# Designing a minibinder against a Flavobacterium outer membrane protein

The target is an outer membrane protein beta-barrel domain-containing protein from Flavobacterium.

Target sequence: MKKIYIILFLLCSLLKVNAQETGLTFGISAGINGSSLNGQNVDSLSTGGAPKSLTGQTIGITLDNKISKYFGLKHEVFYSRKLVSLQLNDTLNGDYKSKFKRQYIELFPVSPAFYYKGIQLFAGPYIGILLNASLQRKDPDGNLYTDTSLYGNGTTPSKYSQKIDAGFTAGLNYEFSNGIRLGGRYIKGFVPLIENANTKPQWKIYNESFFVTVGYTFKNP

Starting binder sequence: MDIAEIMYERYGKPPPTFEEKVEAAAKFLKERGLEVDEEEAPLYYGVYSTAKKLGVPVSLEEAKEAVEFIKENRYPFQLGKSFVEAVERLKARR

Predicted structure:
């Protein structure tokens, strides 16, 4: 009981930074991403081999808490659409191209950051929350439909996607004196997106992504 | 141009949706004494359609067996491969 209140007090204290002139800045970012699926038996996900990355979109907010001239903590939330293409043959009618689309809320709750002459280097934990996913399919008669039933707990063969991902991020920004920010970020998930527990073949498929962003840091008056 | 657009122009009606076909399969099974849930109905539709395409007649009991096999052996993305494997498994036992 007492330990929980101390932890909550410490967490709330970390959130009380809005009055500090020199330590806190707010920013927005938008950009594109590339994502890939990697892991055990990834080549069997598609008749054309491993799914191929397509360009996705991302948008988010950043809170920088600068503790010193060179060091701070980043807290970030992004919304992302991630796409891969794959080749399916669901209908005995030949191969067709499909897209696997996913939407995430991506949390970067605390990223230690180094600041030097506009350069920002950062790394920290990543948490992903899957909002939805869809796959373009053909039924056995050859008619197109959108399949949204790919989700589950990962223990049922017909339900593959895990809702929560966790891992790490690392990246680089350059912030111009006018507040414009260019950035690149790598994200690696360690929770299998697809995992079959009791079937053959076994799949253990992980998600990784790269962001390229343009953003703006609001200056304190 | 796609086939659905051509069929609409030629016949004045779009082809049945996937959902309509799944519903028709569930009705077919109910008339024969088999209630299927919302998760199983698409699998039964897939088994019967795949079996027809492969020229493999499938009894109701064989369809039940195929659906159970698919539930345990379903491919993550290539669901049709799961249907083909299930039907070929039934064919191989004849």
């Amino acid at each position: 009981m007492k330990k929980i209140y101390i932890i909550l007090f410490l967490l709330c204290s970390l959130l009380k930074v809005n009055a500090q002139e020199t330590g806190l800045t707010f920013g927005i970012s938008a950009g594109i991403n590339g994502s890939s699926l990697n892991g055990q038996n990834v080549d069997s996900l598609s008749t054309g081999g491993a799914p191929k990355s397509l360009t996705g979109q991302t948008i988010g907010i950043t809170l920088d808490n600068k503790i010193s001239k060179y060091f701070g903590l980043k807290h970030e939330v992004f919304y992302s659409r991630k796409l891969v293409s794959l080749q399916l043959n669901d209908t005995l009618n030949g191969d067709y191209k499909s897209k696997f689309k996913r939407q995430y809320i991506e949390l970067f709750p605390v990223s230690p950051a180094f600041y030097y002459k506009g350069i920002q280097l950062f790394a920290g934990p990543y948490i992903g929350i899957l909002l939805n996913a869809s796959l373009q399919r053909k039924d056995p008669d050859g008619n197109l439909y959108t399949d949204t039933s790919l989700y589950g707990n990962g223990t049922t063969p017909s339900k593959y996607s895990q809702k929560i991902d966790a891992g790490f991020t690392a990246g680089l920004n350059y912030e111009f004196s006018n507040g414009i920010r260019l950035g690149g970020r790598y994200i690696k998930g360690f929770v299998p997106l697809i995992e079959n527990a009791n079937t053959k073949p076994q799949w253990k498929i992980y998600n990784e992504s790269f962001f390229v962003t343009v953003g703006y840091t609001f200056k304190n008056p | 141009m796609d086939i659905a657009e051509i069929m609409y122009e030629r016949y004045g009606k779009p082809p049945p949706t996937f959902e309509e076909k799944v519903e028709a399969a569930a009705k077919f099974l109910k008339e024969r004494g088999l209630e299927v849930d919302e998760e199983e109905a698409p699998l039964y539709y897939g088994v019967y359609s795949t079996a027809k395409k492969l020229g493999v007649p499938v009894s109701l009991e064989e369809a039940k067996e195929a659906v159970e096999f698919i539930k345990e052996n379903r491919y993550p993305f290539q669901l049709g491969k799961s249907f083909v494997e299930a039907v070929e498994r039934l064919k191989a036992r004849r």

Nothing here is measured: every structure and every effect on binding is a computed prediction.

## 1. Phe18 to Met and Phe77 to Glu

Problem: Is a binder with Phe18 to Met and Phe77 to Glu predicted to bind worse than the starting design?

Solution: Yes, much worse, and the starting design stays. Phe18, in helix 2, originally rests against target Asp139 and Tyr145. Phe77, in a loop, sits in a hydrophobic patch that includes target Leu45, Leu86, Phe100, Leu135 and Ile194. The mutant has no reliable pose. Burying a charge in that patch is probably costly, though either substitution could contribute.

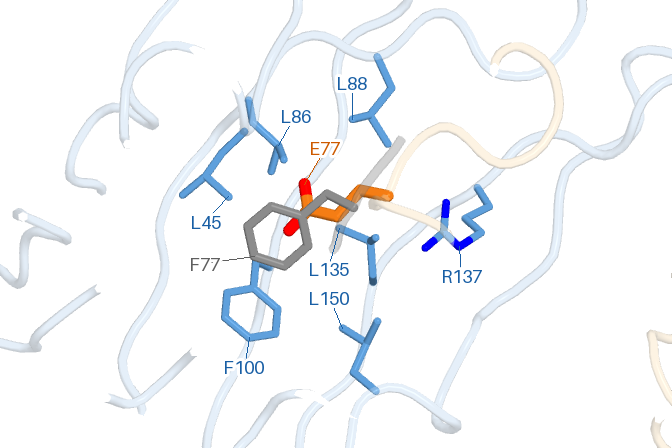
Phe77 to Glu, overlaid on the earlier pose near target Leu45, Phe100 and Leu135, with the old side chain gray, the new one orange and target residues blue. The close-ups each come from a single predicted structure, whose polar contacts are dashed; the text follows the consensus of the predictions, so the two can differ.

## 2. Phe83 to Trp

Problem: What is the expected affinity change for Phe83 to Trp?

Solution: An increase, making this the best design so far. In helix 5, Phe83 has no lasting contact, whereas the larger indole reaches target Pro140. Binder Val84 also meets target Thr91, while backbone hydrogen bonds rearrange. Aromatic rings pair well with proline, which may explain the gain.

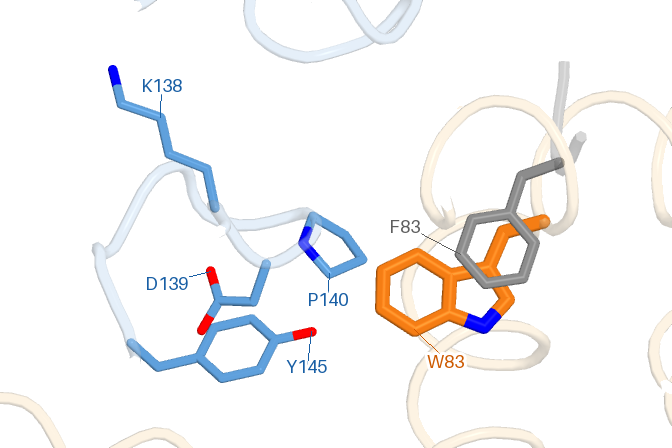
Phe83 to Trp beside target Asp139, Pro140 and Tyr145.

## 3. Leu54 to Glu and Pro76 to Ala

Problem: How would you describe the predicted impact of Leu54 to Glu and Pro76 to Ala on binding?

Solution: Negative, most likely, so neither is kept. Leu54, in helix 3, only grazes target Leu92, and Glu loses that touch. Pro76, in the loop, nestles against target Leu45, Tyr160, Ile194 and Trp203; Ala makes just a backbone hydrogen bond to target Arg137. Losing proline's nonpolar ring and rigidity plausibly matters more, but the two effects are not separated.

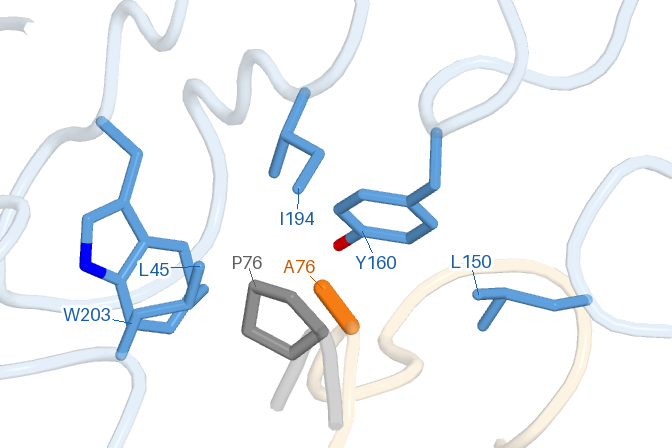
Pro76 to Ala among target Leu45, Tyr160, Ile194 and Trp203.

## 4. Glu5 to Met

Problem: What consequence does Glu5 to Met have for modelled binding?

Solution: Essentially none, and Glu5 stays. Neither side chain at this helix 1 position holds any contact with the target, so the added hydrophobicity apparently has no partner.

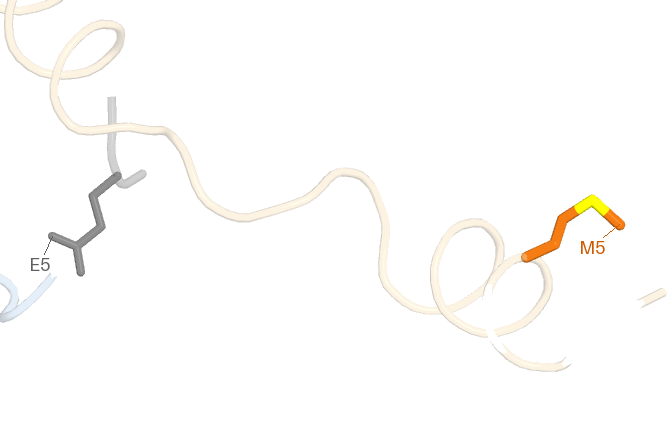
Glu5 to Met, with the old binder overlaid on the new pose and no target residue close enough to draw.

## 5. Pro42 to His and Arg74 to Tyr

Problem: Is the mutant with Pro42 to His and Arg74 to Tyr predicted to bind worse than the best design so far?

Solution: No, it is better, and both substitutions join Trp83. In helix 3, Pro42 makes no stable contact, while His both hydrogen-bonds to and packs against target Tyr145. In the loop, Arg74 forms a salt bridge with target Asp147 but also lies near the positive target Arg137. Tyr gives up both and rests on target Ser158. The new histidine contact, relief of repulsion, or both may outweigh the losses, which include binder Lys21's salt bridge to target Asp141.

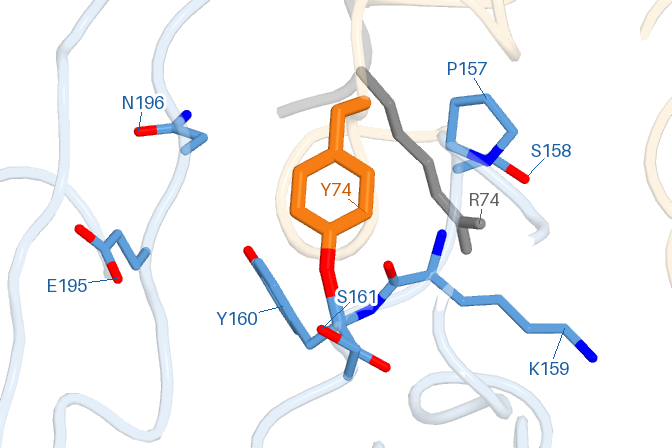
Arg74 to Tyr near target Pro157, Ser158 and Asn196.

## 6. Phe18 to Leu and Glu65 to Asp

Problem: What is the expected affinity change for Phe18 to Leu with Glu65 to Asp?

Solution: A large decrease, so both are dropped. Leu18 still touches target Tyr145, and position 65, in helix 4, stays off the interface. Although new hydrogen bonds form elsewhere, binder Lys21 loses its salt bridge to target Asp139, and binder His42 its hydrogen bond to target Tyr145. Phe18's flat ring may support these neighbors, though Asp's poorer fit in helices could also count.

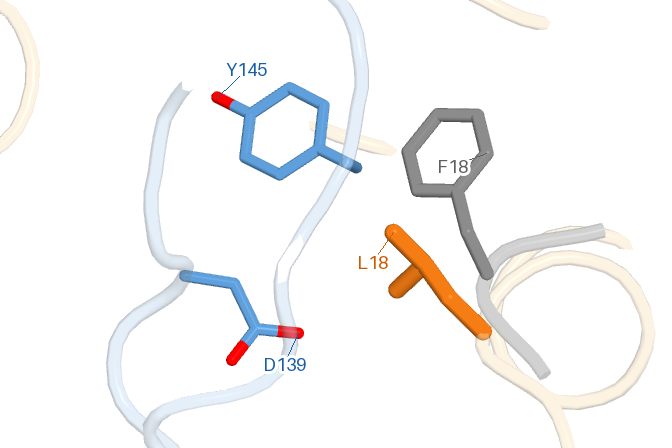
Phe18 to Leu near target Asp139 and Tyr145, with the old binder overlaid on the new pose.

## 7. Phe18 to Trp and Lys21 to Arg

Problem: How would you describe the predicted impact of Phe18 to Trp and Lys21 to Arg?

Solution: Strongly negative, most likely, and neither is kept. Both sit in helix 2. Trp18 lies against target Ser149 instead of Tyr145. Arg21 preserves the salt bridge to target Asp139 and now packs against that residue and target Tyr145. Two bulkier side chains may fit this spot poorly, even with ring character and charge conserved.

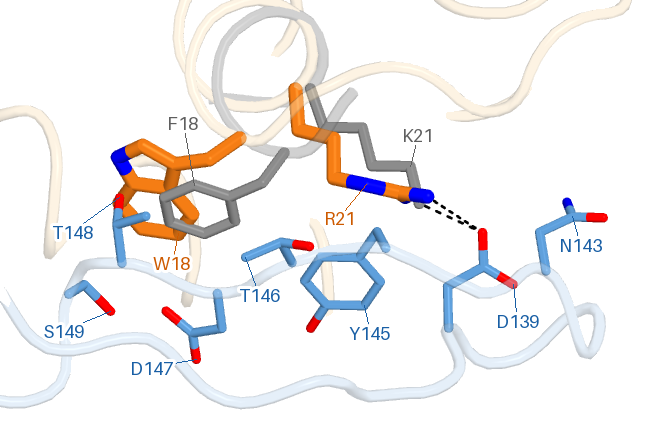
Phe18 to Trp and Lys21 to Arg near target Asp139, Tyr145 and Ser149, with the old binder overlaid on the new pose.

## 8. Lys71 to Glu

Problem: What consequence does Lys71 to Glu have for modelled binding?

Solution: Binding becomes weaker, so Lys71 stays. Both side chains at this helix 4 position merely brush target Pro157 and Ser158. The charge reverses, but the contacts do not explain the loss.

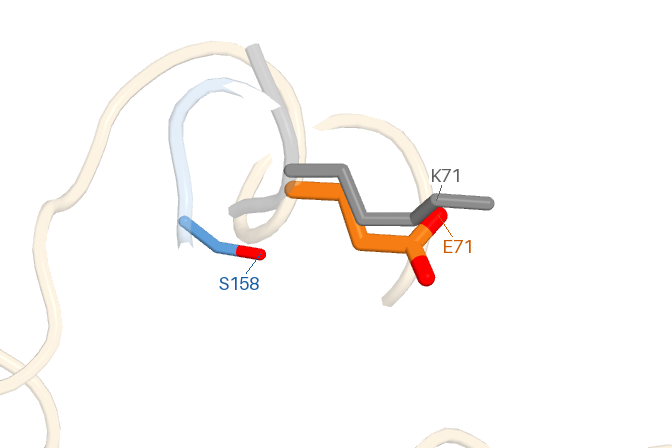
Lys71 to Glu beside target Ser158.

## 9. Gly46 to Ser and Gln78 to Pro

Problem: Is the mutant with Gly46 to Ser and Gln78 to Pro predicted to bind worse than the best design so far?

Solution: Yes, it is worse, and is set aside. In helix 3, Ser46 presses on target Pro140, which Gly only skims. In the loop, Gln78 lies against target Trp203, whereas Pro only grazes target Ser44, Leu45 and Leu88. The binder shifts, and its His42 hydrogen-bonds to target Asp139 instead of Tyr145. Crowding at 46 or a constrained backbone at 78 could be responsible.

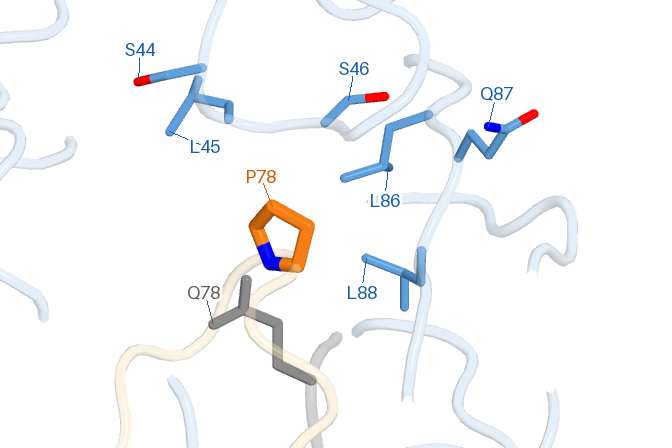
Gln78 to Pro near target Ser44, Leu45 and Leu88, with the old binder overlaid on the new pose.

## 10. Phe18 to Leu and Asn73 to His

Problem: What is the expected affinity change for Phe18 to Leu with Asn73 to His?

Solution: A large decrease, so neither is adopted. Leu18 touches target Asn143 as well as Tyr145, but binder His42 again loses its hydrogen bond to that tyrosine. Loop position 73 trades a faint contact with target Thr199 for one with target Lys159. Leu18 has now fared badly with two different partners, which casts suspicion on it without isolating it.

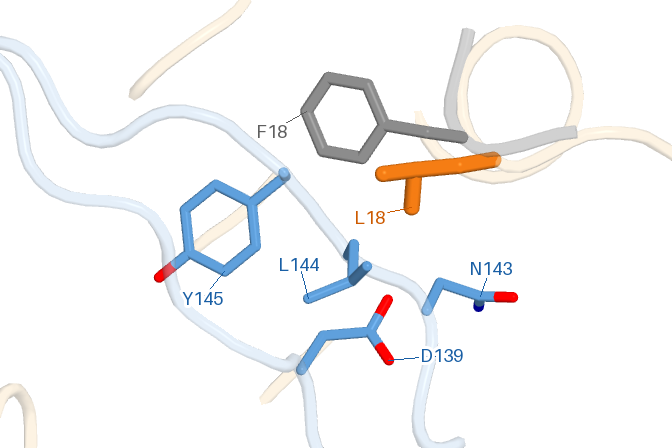
Phe18 to Leu near target Asn143 and Tyr145, with the old binder overlaid on the new pose.

## 11. Tyr75 to Phe and Phe77 to Tyr

Problem: How would you describe the predicted impact of Tyr75 to Phe and Phe77 to Tyr?

Solution: Negative, most likely, and both are discarded. In the loop, position 75 moves from target Thr199 to Trp203. Tyr77 keeps target Leu45, Phe100, Leu135 and Ile194 but loses Leu86, Leu150 and Tyr160. Its hydroxyl may suit the oily patch poorly, though the change at 75 could share the cost.

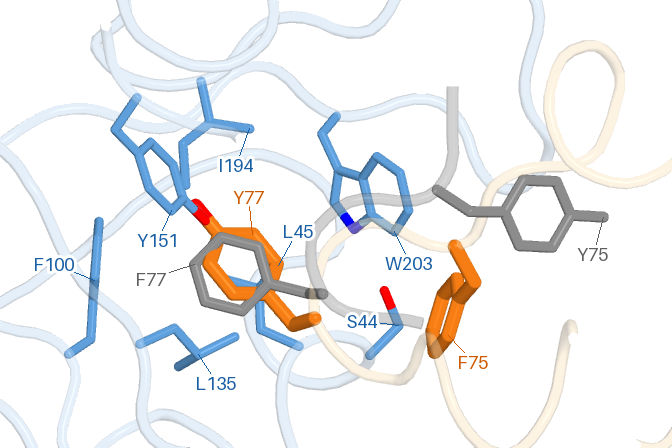
Phe77 to Tyr and Tyr75 to Phe near target Leu45, Phe100, Leu135 and Trp203.

## 12. His42 to Leu and Gly46 to Asn

Problem: What consequence do His42 to Leu and Gly46 to Asn have for modelled binding?

Solution: Binding becomes much weaker, so His42 and Gly46 remain in helix 3. No dependable pose emerges. Leu cannot make histidine's side-chain hydrogen bond to target Tyr145, and Asn may crowd target Pro140, which Gly just reaches. Either could unsettle the interface.

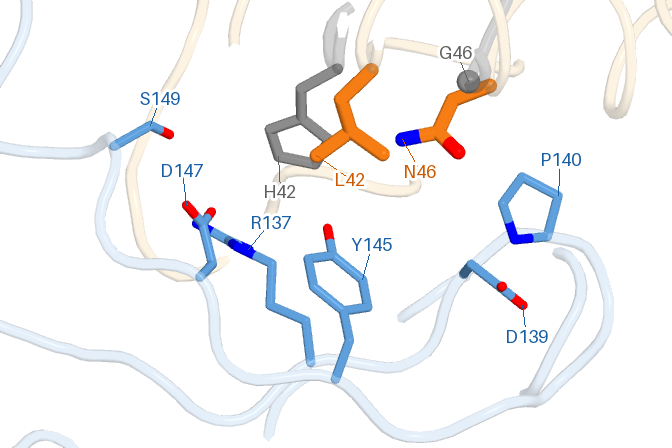
His42 to Leu and Gly46 to Asn near target Asp139, Pro140 and Tyr145.

## 13. Tyr74 to Phe and Phe77 to Arg

Problem: Is the mutant with Tyr74 to Phe and Phe77 to Arg predicted to bind worse than the best design so far?

Solution: Yes, far worse, and it is not kept. Phe74 loses tyrosine's contact with target Ser158. Of the patch around Phe77, Arg retains only target Tyr160. The binder shifts, and its Pro76 and Leu79 let go of target Arg137. As with Glu, a charge seems ill suited to position 77, although it again has a companion substitution.

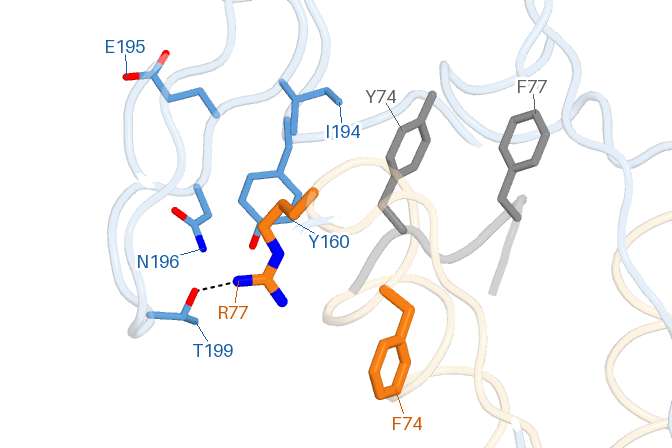
Phe77 to Arg and Tyr74 to Phe near target Tyr160, Ile194 and Asn196, with the old binder overlaid on the new pose.

## 14. Tyr45 to Ile and Lys81 to Ala

Problem: What is the expected affinity change for Tyr45 to Ile with Lys81 to Ala?

Solution: A large decrease, so both are dropped. Tyr45, in helix 3, hydrogen-bonds to target Asp139, and Lys81, in helix 5, leans on target Asn89. Neither replacement maintains a contact. Shorter, nonpolar side chains probably cannot serve these polar partners, but which loss matters more is unresolved.

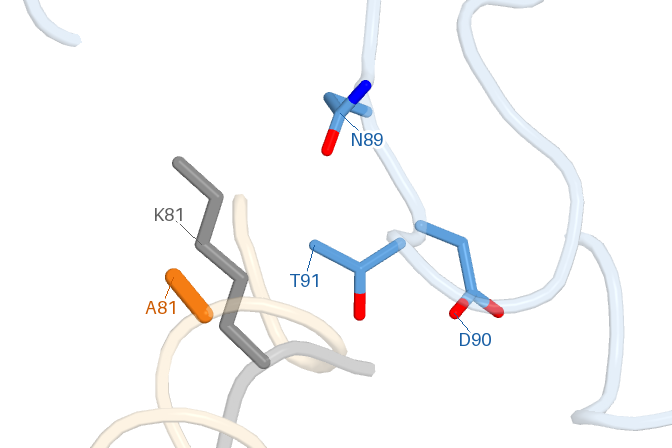
Lys81 to Ala near target Asn89, Asp90 and Thr91.

## 15. Phe77 to Ile

Problem: How would you describe the predicted impact of Phe77 to Ile?

Solution: Negative, most likely, so Phe77 stays. Ile holds on to target Leu45 and Tyr160 but loses Leu86, Phe100, Leu135, Leu150 and Ile194. New contacts from binder Pro76 and Gln78 do not compensate. This lone substitution suggests that hydrophobicity is not enough: the patch also seems to need the ring's reach and shape.

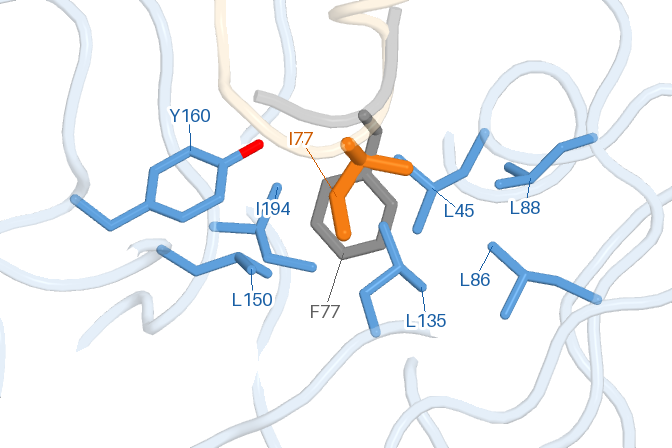
Phe77 to Ile among target Leu45, Leu86, Leu135 and Tyr160.

## 16. Pro14 to Met and Tyr74 to Trp

Problem: What consequence do Pro14 to Met and Tyr74 to Trp have for modelled binding?

Solution: Binding becomes stronger, and both are carried forward. Loop position 14 has no lasting target contact with either residue. Trp74 rests on target Ser158, as Tyr does, and binder Pro76 gains packing against target Trp203. The broader ring may seat the loop better, though an indirect effect of Met14 remains possible.

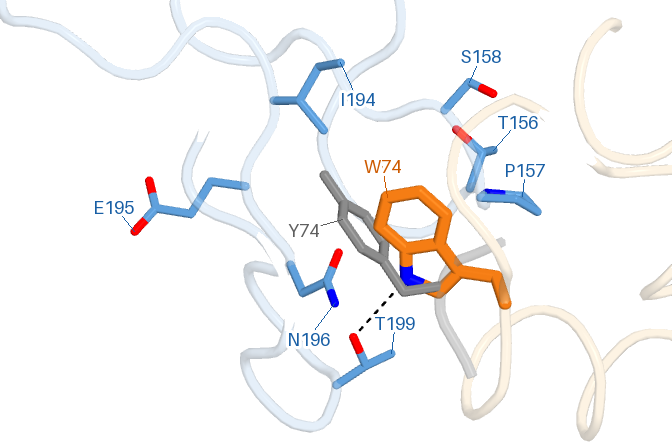
Tyr74 to Trp near target Pro157, Ser158 and Asn196, with the old binder overlaid on the new pose.

## The final design

The best design overall carries Pro14 to Met, Pro42 to His, Arg74 to Trp and Phe83 to Trp. It is predicted to bind far better than the starting design, with a confidently modelled interface.

Final binder sequence: MDIAEIMYERYGKMPPTFEEKVEAAAKFLKERGLEVDEEEAHLYYGVYSTAKKLGVPVSLEEAKEAVEFIKENWYPFQLGKSWVEAVERLKARR

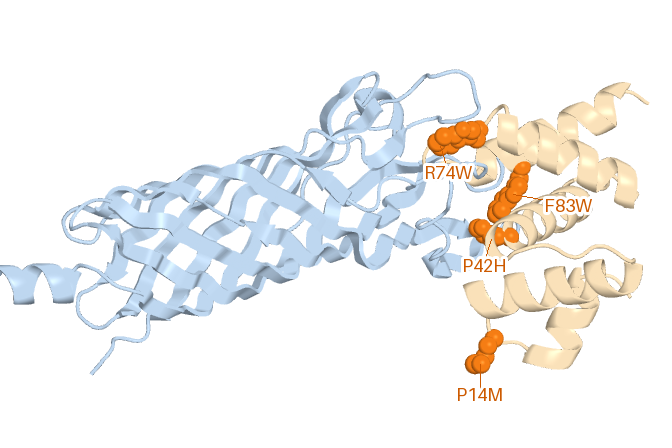
The final complex, with the target pale blue, the binder pale orange and side chains that differ from the start as orange spheres.

## What this target wants from a binder

The predictions favor Phe at binder position 77, filling the hydrophobic patch of target Leu45, Leu86, Phe100, Leu135 and Ile194, with binder Pro76 alongside against target Leu45 and Trp203.

Around target Tyr145 and Asp139, they favor binder Phe18 for packing, His42 for packing and a hydrogen bond, and Lys21 for a salt bridge. Evidence for these comes from paired substitutions, as does the case for keeping Tyr45 and Lys81.

Large aromatic side chains are favored at binder position 83, against target Pro140, and at 74, against target Ser158. Only the gain from Trp83 is isolated.

The predictions discourage charged, hydroxyl-bearing or smaller side chains at binder position 77, replacing Phe18, enlarging Gly46, and Glu at 71. Even conservative substitutions deserve caution at the main contacts, where shape appears to matter as much as chemical class.